A nanobody against the selenium metabolism protein YedF

The surface covered by this nanobody lay toward the C-terminal end of YedF, a bacterial sulfurtransferase-like protein, across a patch of strands, loops and helices. Every structure and every verdict on binding here came from prediction, and nothing was measured.

Target sequence: MTLLDLSDLRASLEEKDSATMEVDVRGLNCPLPVIKTKNALDALQDGELTVIIERRDGCENVMRFAAGRGCESRVEERDGLFHVTIRKEQPPREDEHAASPAPAPDAVAASAFGRAAAERVPAATPTTPASTAQKGPVIILITSTRLGSGSDELGTVLMKAFLNTLGEAESRPAQILFLNEGVGLTTEGSEVLDTLCQLERSGVGICSCGTCLDYYHLKDKLRVGVVTNMYDTVNTLLAAANVIKI

Starting binder: QVQLVESGGGSVQAGGSLRLSCAASGNISDGIIIGWFRQAPGKEREGVAALQVGYDRPYYADSVKGRFTVSLDNAKNTVYLQMNSLKPEDTALYYCAAKDIGFYYAVFQAEGYGYWGQGTQVTVSA

The two are predicted to dock like this:
Amino acid sequence: MTLLDLSDLRASLEEKDSATMEVDVRGLNCPLPVIKTKNALDALQDGELTVIIERRDGCENVMRFAAGRGCESRVEERDGLFHVTIRKEQPPREDEHAASPAPAPDAVAASAFGRAAAERVPAATPTTPASTAQKGPVIILITSTRLGSGSDELGTVLMKAFLNTLGEAESRPAQILFLNEGVGLTTEGSEVLDTLCQLERSGVGICSCGTCLDYYHLKDKLRVGVVTNMYDTVNTLLAAANVIKI
Amino acid sequence: QVQLVESGGGSVQAGGSLRLSCAASGNISDGIIIGWFRQAPGKEREGVAALQVGYDRPYYADSVKGRFTVSLDNAKNTVYLQMNSLKPEDTALYYCAAKDIGFYYAVFQAEGYGYWGQGTQVTVSA
Repeated sequence: MTLLDLSDLRASLEEKDSATMEVDVRGLNCPLPVIKTKNALDALQDGELTVIIERRDGCENVMRFAAGRGCESRVEERDGLFHVTIRKEQPPREDEHAASPAPAPDAVAASAFGRAAAERVPAATPTTPASTAQKGPVIILITSTRLGSGSDELGTVLMKAFLNTLGEAESRPAQILFLNEGVGLTTEGSEVLDTLCQLERSGVGICSCGTCLDYYHLKDKLRVGVVTNMYDTVNTLLAAANVIKI
Repeated sequence: QVQLVESGGGSVQAGGSLRLSCAASGNISDGIIIGWFRQAPGKEREGVAALQVGYDRPYYADSVKGRFTVSLDNAKNTVYLQMNSLKPEDTALYYCAAKDIGFYYAVFQAEGYGYWGQGTQVTVSA
């Protein structure tokens, strides 16, 4: 049974000029569709944003971004194009920082980044309360084989302890991104390979920068995870709900 | 934009071998991950083997490591799954799947794959 005629009851309601925005990302390569969607959604106080996309991967990326923001989305395919509608229903709370106080010691960058991640989702109450997580993806960014600066010896011990403890935590990041010297942790000789493999088995994405692997002559020595590039790395970081750099 | 067609399924007795093929049409560029998944009756779909195009590092589930080999023939745009020493518990519908380098999840997390074949049945008799 279809209820397509429910529009008769709604058709008598005058269309209100609530904020309805449209963004056309046809012809744009990743990550531009997600970036433009983010900018438009941030500019929208409440209402609906429709994104016009020609590629299915772009459509899925935009929907994943919307879900990470806690926004409801739906897709319609028309004339070979995807029309993703994202609803921002409640006024944003400018001070919502419970999910976003990033532990970034760089005050300026962390403050600006945390504020961008803190633009909170008006649809915080999920439609399916039991199993649906409200938090968006958490990304851990690792740029060195050592945790922190100071003693190299201590930093090495702390990084191993961090990753081992992360494997025991009740919460898991969506991905761990390894850049620069950090790719030494995912390659042959690393003391944390078993831990990273266990994290990968549990559903954590393990991603190593391909340019960085090439620079350090480690391309053929990757032992866990997949290779990524800077384009996808930037897109992942920009779509994250929270980025934890260590 | 990628279409995947599996072939090579069939019935075999335990201890036998089969080779599955996944022919890809469309552009397969470096960085794309091609994975094999399987789903047995009454069970959830699980990852079996995968490789990332352009990188010489295959991935295997623990249950098939040492028995299955995944490979790519670039000239034919075809990914193969060589299955040796088959067991009755390998009986399943086998799917080839592809994902672009975008938002990475774990290699065997099916939600990360945007392109799927129709599946080919593998049946292993005791």

Residues are numbered sequentially along each chain, without an antibody numbering scheme. At the start, the binder's CDR1 and CDR2 lay along target residues 219 to 227, while CDR3 reached Gly203, Asp232 and Thr236. Each step made one or more replacements in the best design so far.

Step 1. With G114K, the binder was predicted to rank below the starting design. Gly114, in the binder's CDR3, had made no steady contact with the target, and the lysine variant could not be placed with confidence. No lost side-chain contact explained the decline.

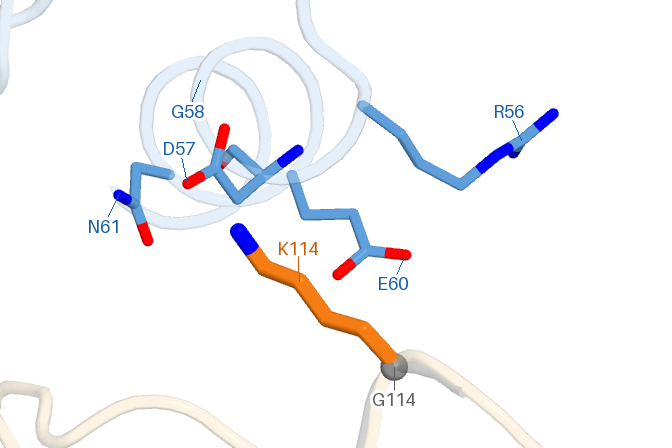
G114K on the earlier design's pose near target Asp57, Glu60 and Asn61, with the old side chain gray, the new one orange and target residues blue. Each close-up shows one of several predicted models, with close polar atoms joined by dashes; a bond that most other predictions lack is treated as absent in the text.

Step 2. Introduced together, R57T, F103T and A106W produced a large loss in predicted binding. The binder's Arg57, in CDR2, had hydrogen-bonded to the backbone of target Leu222, Arg223 and Gly225. In CDR3, Phe103 had rested on target Thr236 and Ala239, and Ala106 on Gly203. No reliable complex emerged. A tryptophan may have been too bulky at 106, but the replacements could not be judged separately.

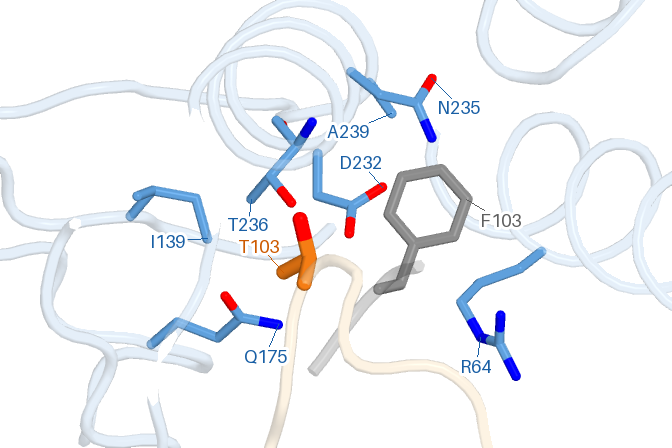
F103T on the earlier design's pose, near target Asp232, Thr236 and Ala239.

Step 3. Following R57L, F103R and Y105G, the binder was expected to bind far more tightly, and all three were carried forward. Leu57 gave up the arginine's hydrogen bonds but still lay against target Leu222, a natural hydrophobic partner. Arg103 only grazed target Gln175. Where Tyr105 had brushed target Gly205, Gly105 formed a backbone hydrogen bond with Ala174. The binder shifted, adding contacts from its Gln52 to Val226, Ile101 to Thr228 and Tyr104 to Ala174. Better seating may have outweighed the lost bonds, though no single replacement could take the credit.

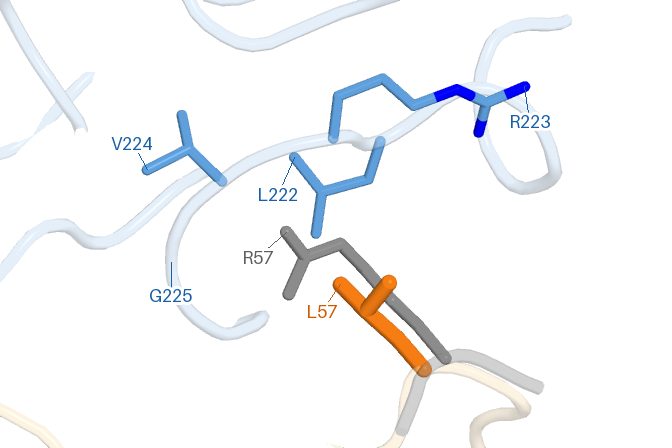
R57L beside target Leu222, Arg223, Val224 and Gly225.

Step 4. With I101T and G105L in place, predicted binding fell sharply. The binder's Ile101 had packed against target Val227, Thr228 and Asp232, whereas the smaller, more polar threonine scarcely reached Asp232. Leu105 lacked the glycine's bond to target Ala174 and only skimmed Gly205. The binder took a different pose, plausibly because both CDR3 footholds had weakened.

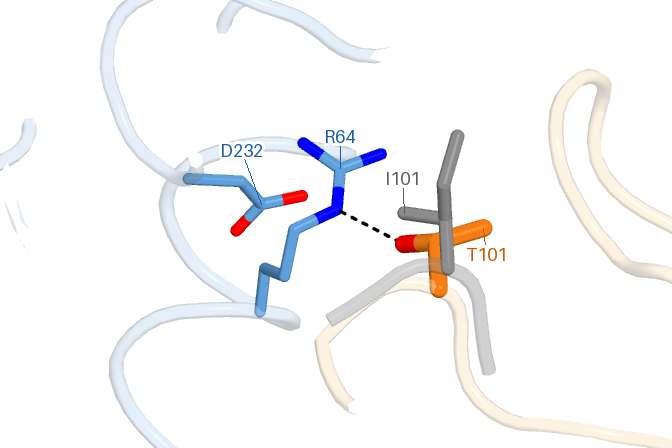
I101T near target Arg64 and Asp232, with the old binder laid onto the new pose.

Step 5. Per the model, binding after A106G and Q109V moved upward, and this became the best design so far. Gly106 lost the alanine's packing against target Glu200 and Gly203 but kept its backbone hydrogen bond to Gly203. Val109 rested on Gly203, as the glutamine had. In the shifted pose, the binder's Leu57 reached target Val224 and the Val107 backbone bonded to Glu200, while Tyr59 left Val226. The smaller side chains may together have let CDR3 settle more comfortably.

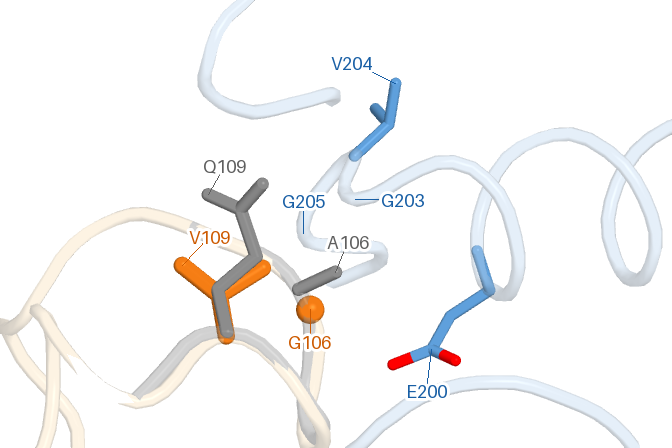
A106G and Q109V near target Glu200 and Gly203, with the old binder laid onto the new pose.

Step 6. With D30R and Y104S, the modelled binder ranked far below the best design so far. In CDR1, Asp30 had made no steady contact; Arg30 gained a salt bridge to target Glu60 but came near the like-charged Lys219. The binder's Tyr104 had packed against target Pro137, Ile139, Ala174, Gln175 and Thr236 and hydrogen-bonded to the backbone of Thr236 and Ala240. Serine kept only faint contacts. Losing a ring that both filled space and carried a hydroxyl was the likelier cause, although it was not tested alone.

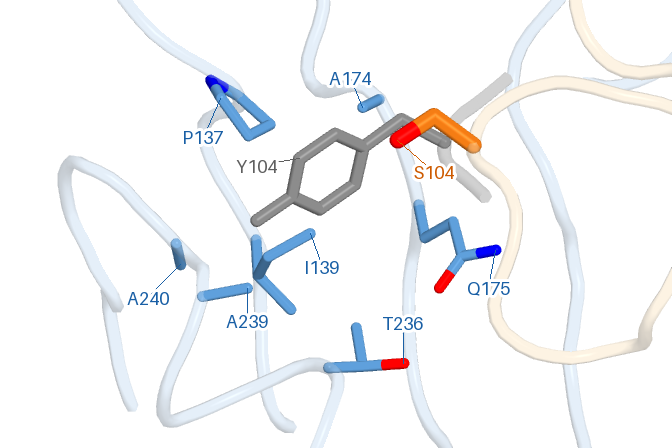
Y104S among target Pro137, Ile139, Ala174, Gln175, Thr236 and Ala240.

Step 7. Introduced into the best design so far, N27Y, Y55L and G105Y produced a large loss in computed binding. Binder position 27 stayed clear of the target, and Leu55 packed on Val227 as the tyrosine had. Tyr105 kept the backbone bond to target Ala174 and added packing there, so that bond did not require glycine. The losses appeared in CDR2, where Gln52 stopped packing on target Val226 and Val227 and Leu57 left Leu222, although Tyr59 regained Val226. Which replacement moved the binder remained unclear.

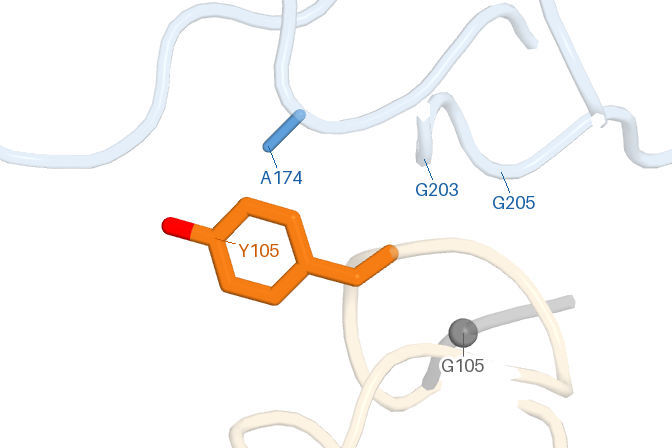
G105Y beside target Ala174, Gly203 and Gly205.

Step 8. Following I101D, the binder was predicted to bind far less tightly. Ile101 had packed against target Thr228 and Asp232, but the aspartate made no steady contact. It probably suffered both from lost hydrophobic surface and from repulsion by Asp232. As the binder moved, its Arg103 found new hydrogen bonds to target Asp232 and Thr236, while Ile33 left Val226 and Leu57 left Arg223 and Val224.

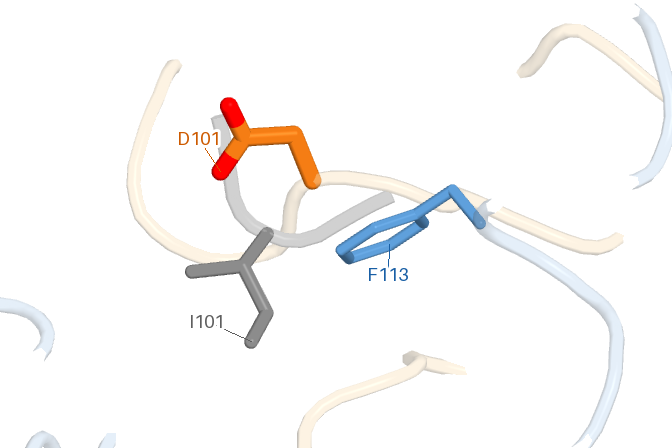
I101D with target Phe113, the old binder laid onto the new pose.

Step 9. With G106T in place, modelled binding fell steeply. Threonine packed against target Glu200, Gly203 and Val204, but the glycine's backbone bond to Gly203 disappeared. So did the backbone bonds from binder Gly105 to Ala174 and Val107 to Glu200, along with Val109's contact with Gly203. A branched side chain seemed to pry the loop out of position, a cost that its own packing did not repay.

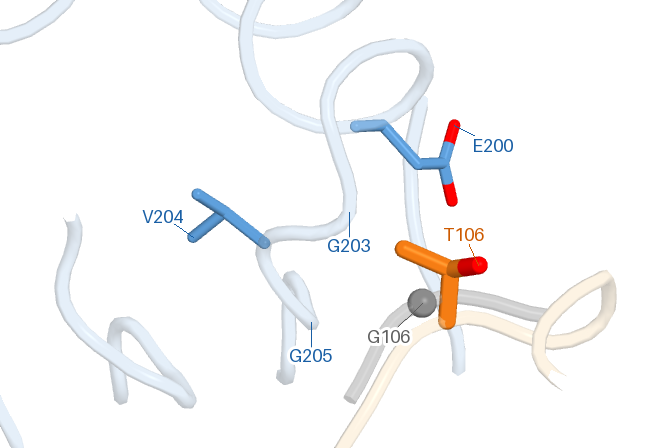
G106T against target Glu200, Gly203, Val204 and Gly205.

Step 10. Per the model, binding after V107T moved neither clearly up nor down, and valine was retained. The binder's Thr107 kept the backbone bond to target Glu200 and added a side-chain hydrogen bond to it, while Leu57 slipped off Val224. A new polar bond often gains little, since both partners must give up water to form it.

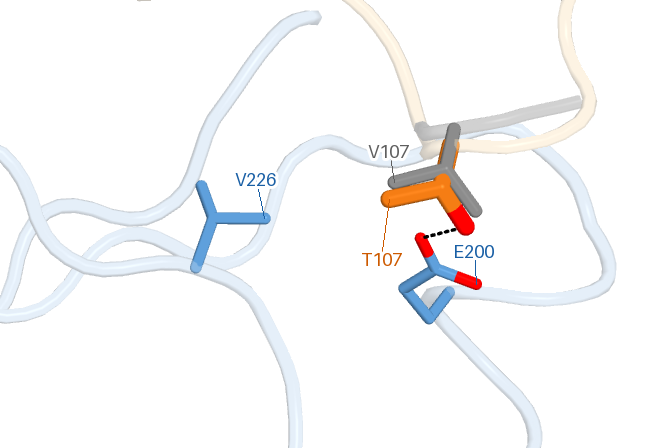
V107T with target Glu200 and Val226.

Step 11. With I33F and L57W, the binder's predicted rank lay far below the best design so far. Its Ile33 had packed on target Val226, and Leu57 on Leu222, Arg223 and Val224. The variant had no trustworthy placement. Either aromatic ring may have been too large for a site that an aliphatic side chain already fitted.

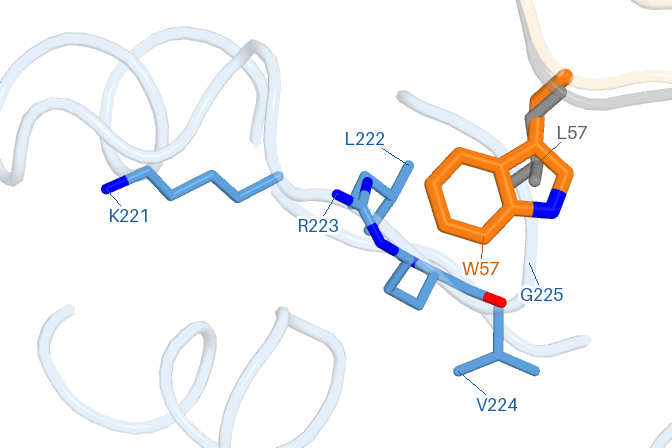
L57W on the earlier design's pose, beside target Leu222, Arg223 and Val224.

Step 12. Introduced into the best design so far, Y59A produced a gain in predicted binding and was kept. The binder's Tyr59 had packed on target Gly225 and hydrogen-bonded to its backbone, whereas alanine merely brushed Glu200. The binder shifted, so that Ile101 gained target Val226 and Val227, and framework Asp62 packed against Arg201. The backbone bonds from Gly105 and Val107 were lost. Removing the ring apparently allowed packing worth more than the surrendered hydrogen bonds.

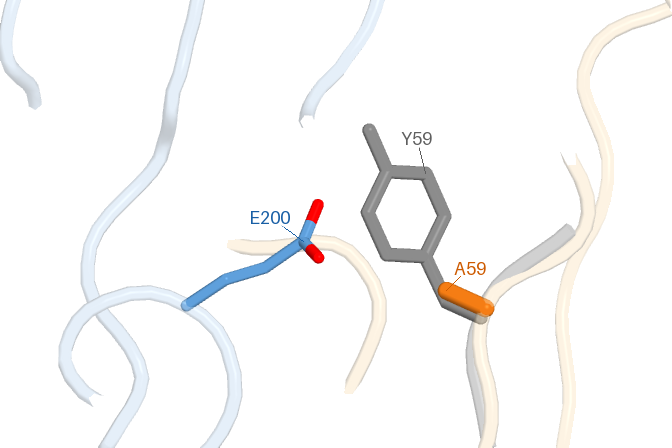
Y59A near target Glu200, with the old binder laid onto the new pose.

Step 13. Following Q52M and R103I, the binder was expected to bind much less tightly. Its Gln52 had packed on target Val226 and hydrogen-bonded to the backbone of Val227, while Arg103 had hardly touched Gln175. The prediction gave no dependable complex. Methionine lacks glutamine's amide, making position 52 the stronger suspect, but the pair was not separated.

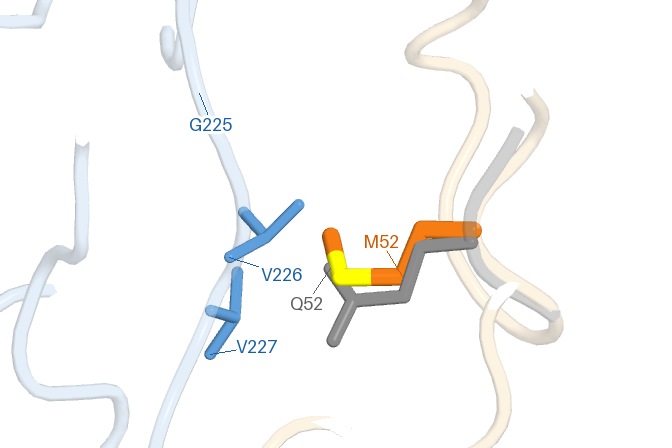
Q52M on the earlier design's pose, beside target Gly225, Val226 and Val227.

Step 14. With G105L in place, this time alone, computed binding fell. The binder's Gly105 had lain lightly against target Ala174 and residues 203 to 205, but leucine brushed only Ala174. Gly106 lost its backbone bond to target Gly203, and Ile101 left Val227. Bulk at 105 appeared to disturb the seating of CDR3, consistent with the poorer predictions for the other leucine and tyrosine variants there.

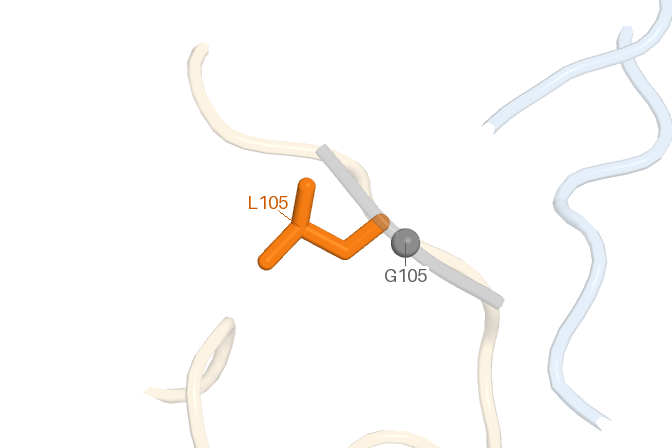
G105L with the old binder laid onto the new pose and no target residue close enough to draw.

Step 15. Per the model, binding after G114R moved neither appreciably up nor down, and glycine stayed. Neither residue contacted the target steadily, although a shift restored the bond from binder Gly105 to target Ala174. Lysine had fared worse here in the starting design, so positive charge alone could not account for both results.

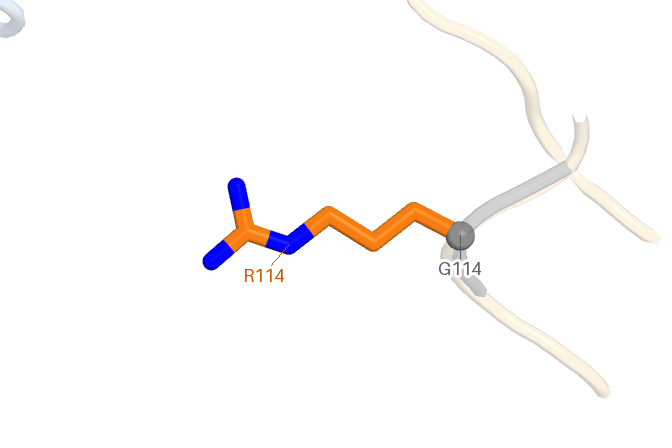
G114R with the old binder laid onto the new pose and no target residue within drawing range.

Step 16. With A110V, Y113S and Y115S, the binder was predicted to rank far below the best design so far. None of the original CDR3 residues had held a steady target contact, yet the variant could not be docked convincingly. Contacts did not explain this; the residues may have supported the loop's own shape.

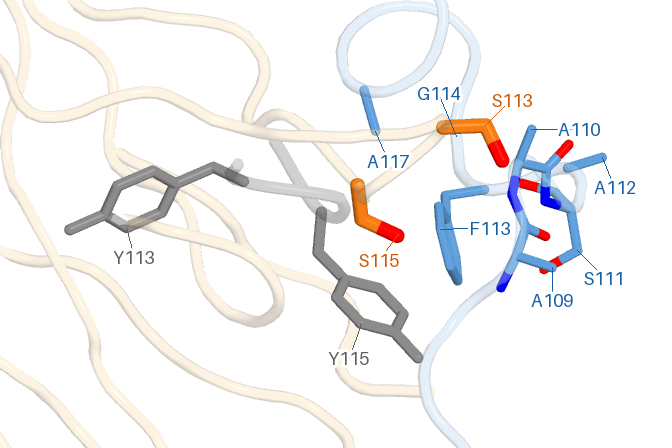
Y113S and Y115S on the earlier design's pose, near target Ser111, Ala112 and Phe113.

The best design overall came from step 12 and carried R57L, Y59A, F103R, Y105G, A106G and Q109V. Its interface was modelled with confidence, and its predicted binding was far better than at the start.

Final binder: QVQLVESGGGSVQAGGSLRLSCAASGNISDGIIIGWFRQAPGKEREGVAALQVGYDLPAYADSVKGRFTVSLDNAKNTVYLQMNSLKPEDTALYYCAAKDIGRYGGVFVAEGYGYWGQGTQVTVSA

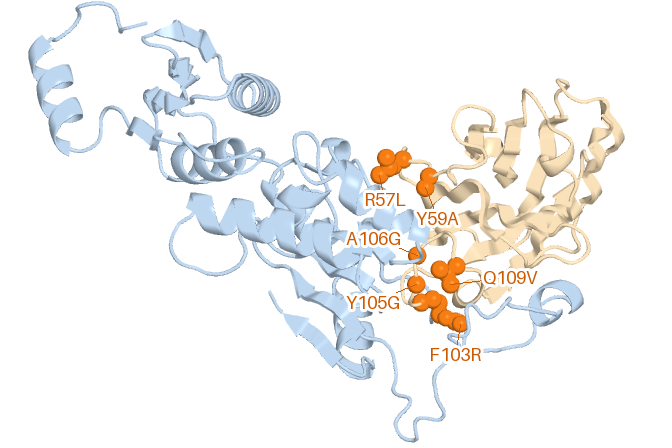
The final complex, with the target pale blue, the binder pale orange and side chains that differ from the start as orange spheres.

The predictions favored moderately sized hydrophobic side chains along target residues 222 to 228: binder Leu57 on Leu222 to Val224, Ile33 on Val226, and Ile101 across Val226 to Thr228 and Asp232. Binder Gln52 supplied an amide for the Val227 backbone, and Tyr104 spanned target Pro137, Ile139 and Thr236 while bonding to the backbone of Thr236 and Ala240. Framework Asp62 offered a negative charge to target Arg201. Small residues were preferred elsewhere, with alanine at binder position 59 and glycines at 105 and 106, where CDR3 passed target Gly203. The predictions argued against a negative charge at 101 and bulk at 105 or 106. Less directly, they also disfavored large rings at 33 and 57 and the removal of Gln52, Tyr104 or the tyrosines at 113 and 115.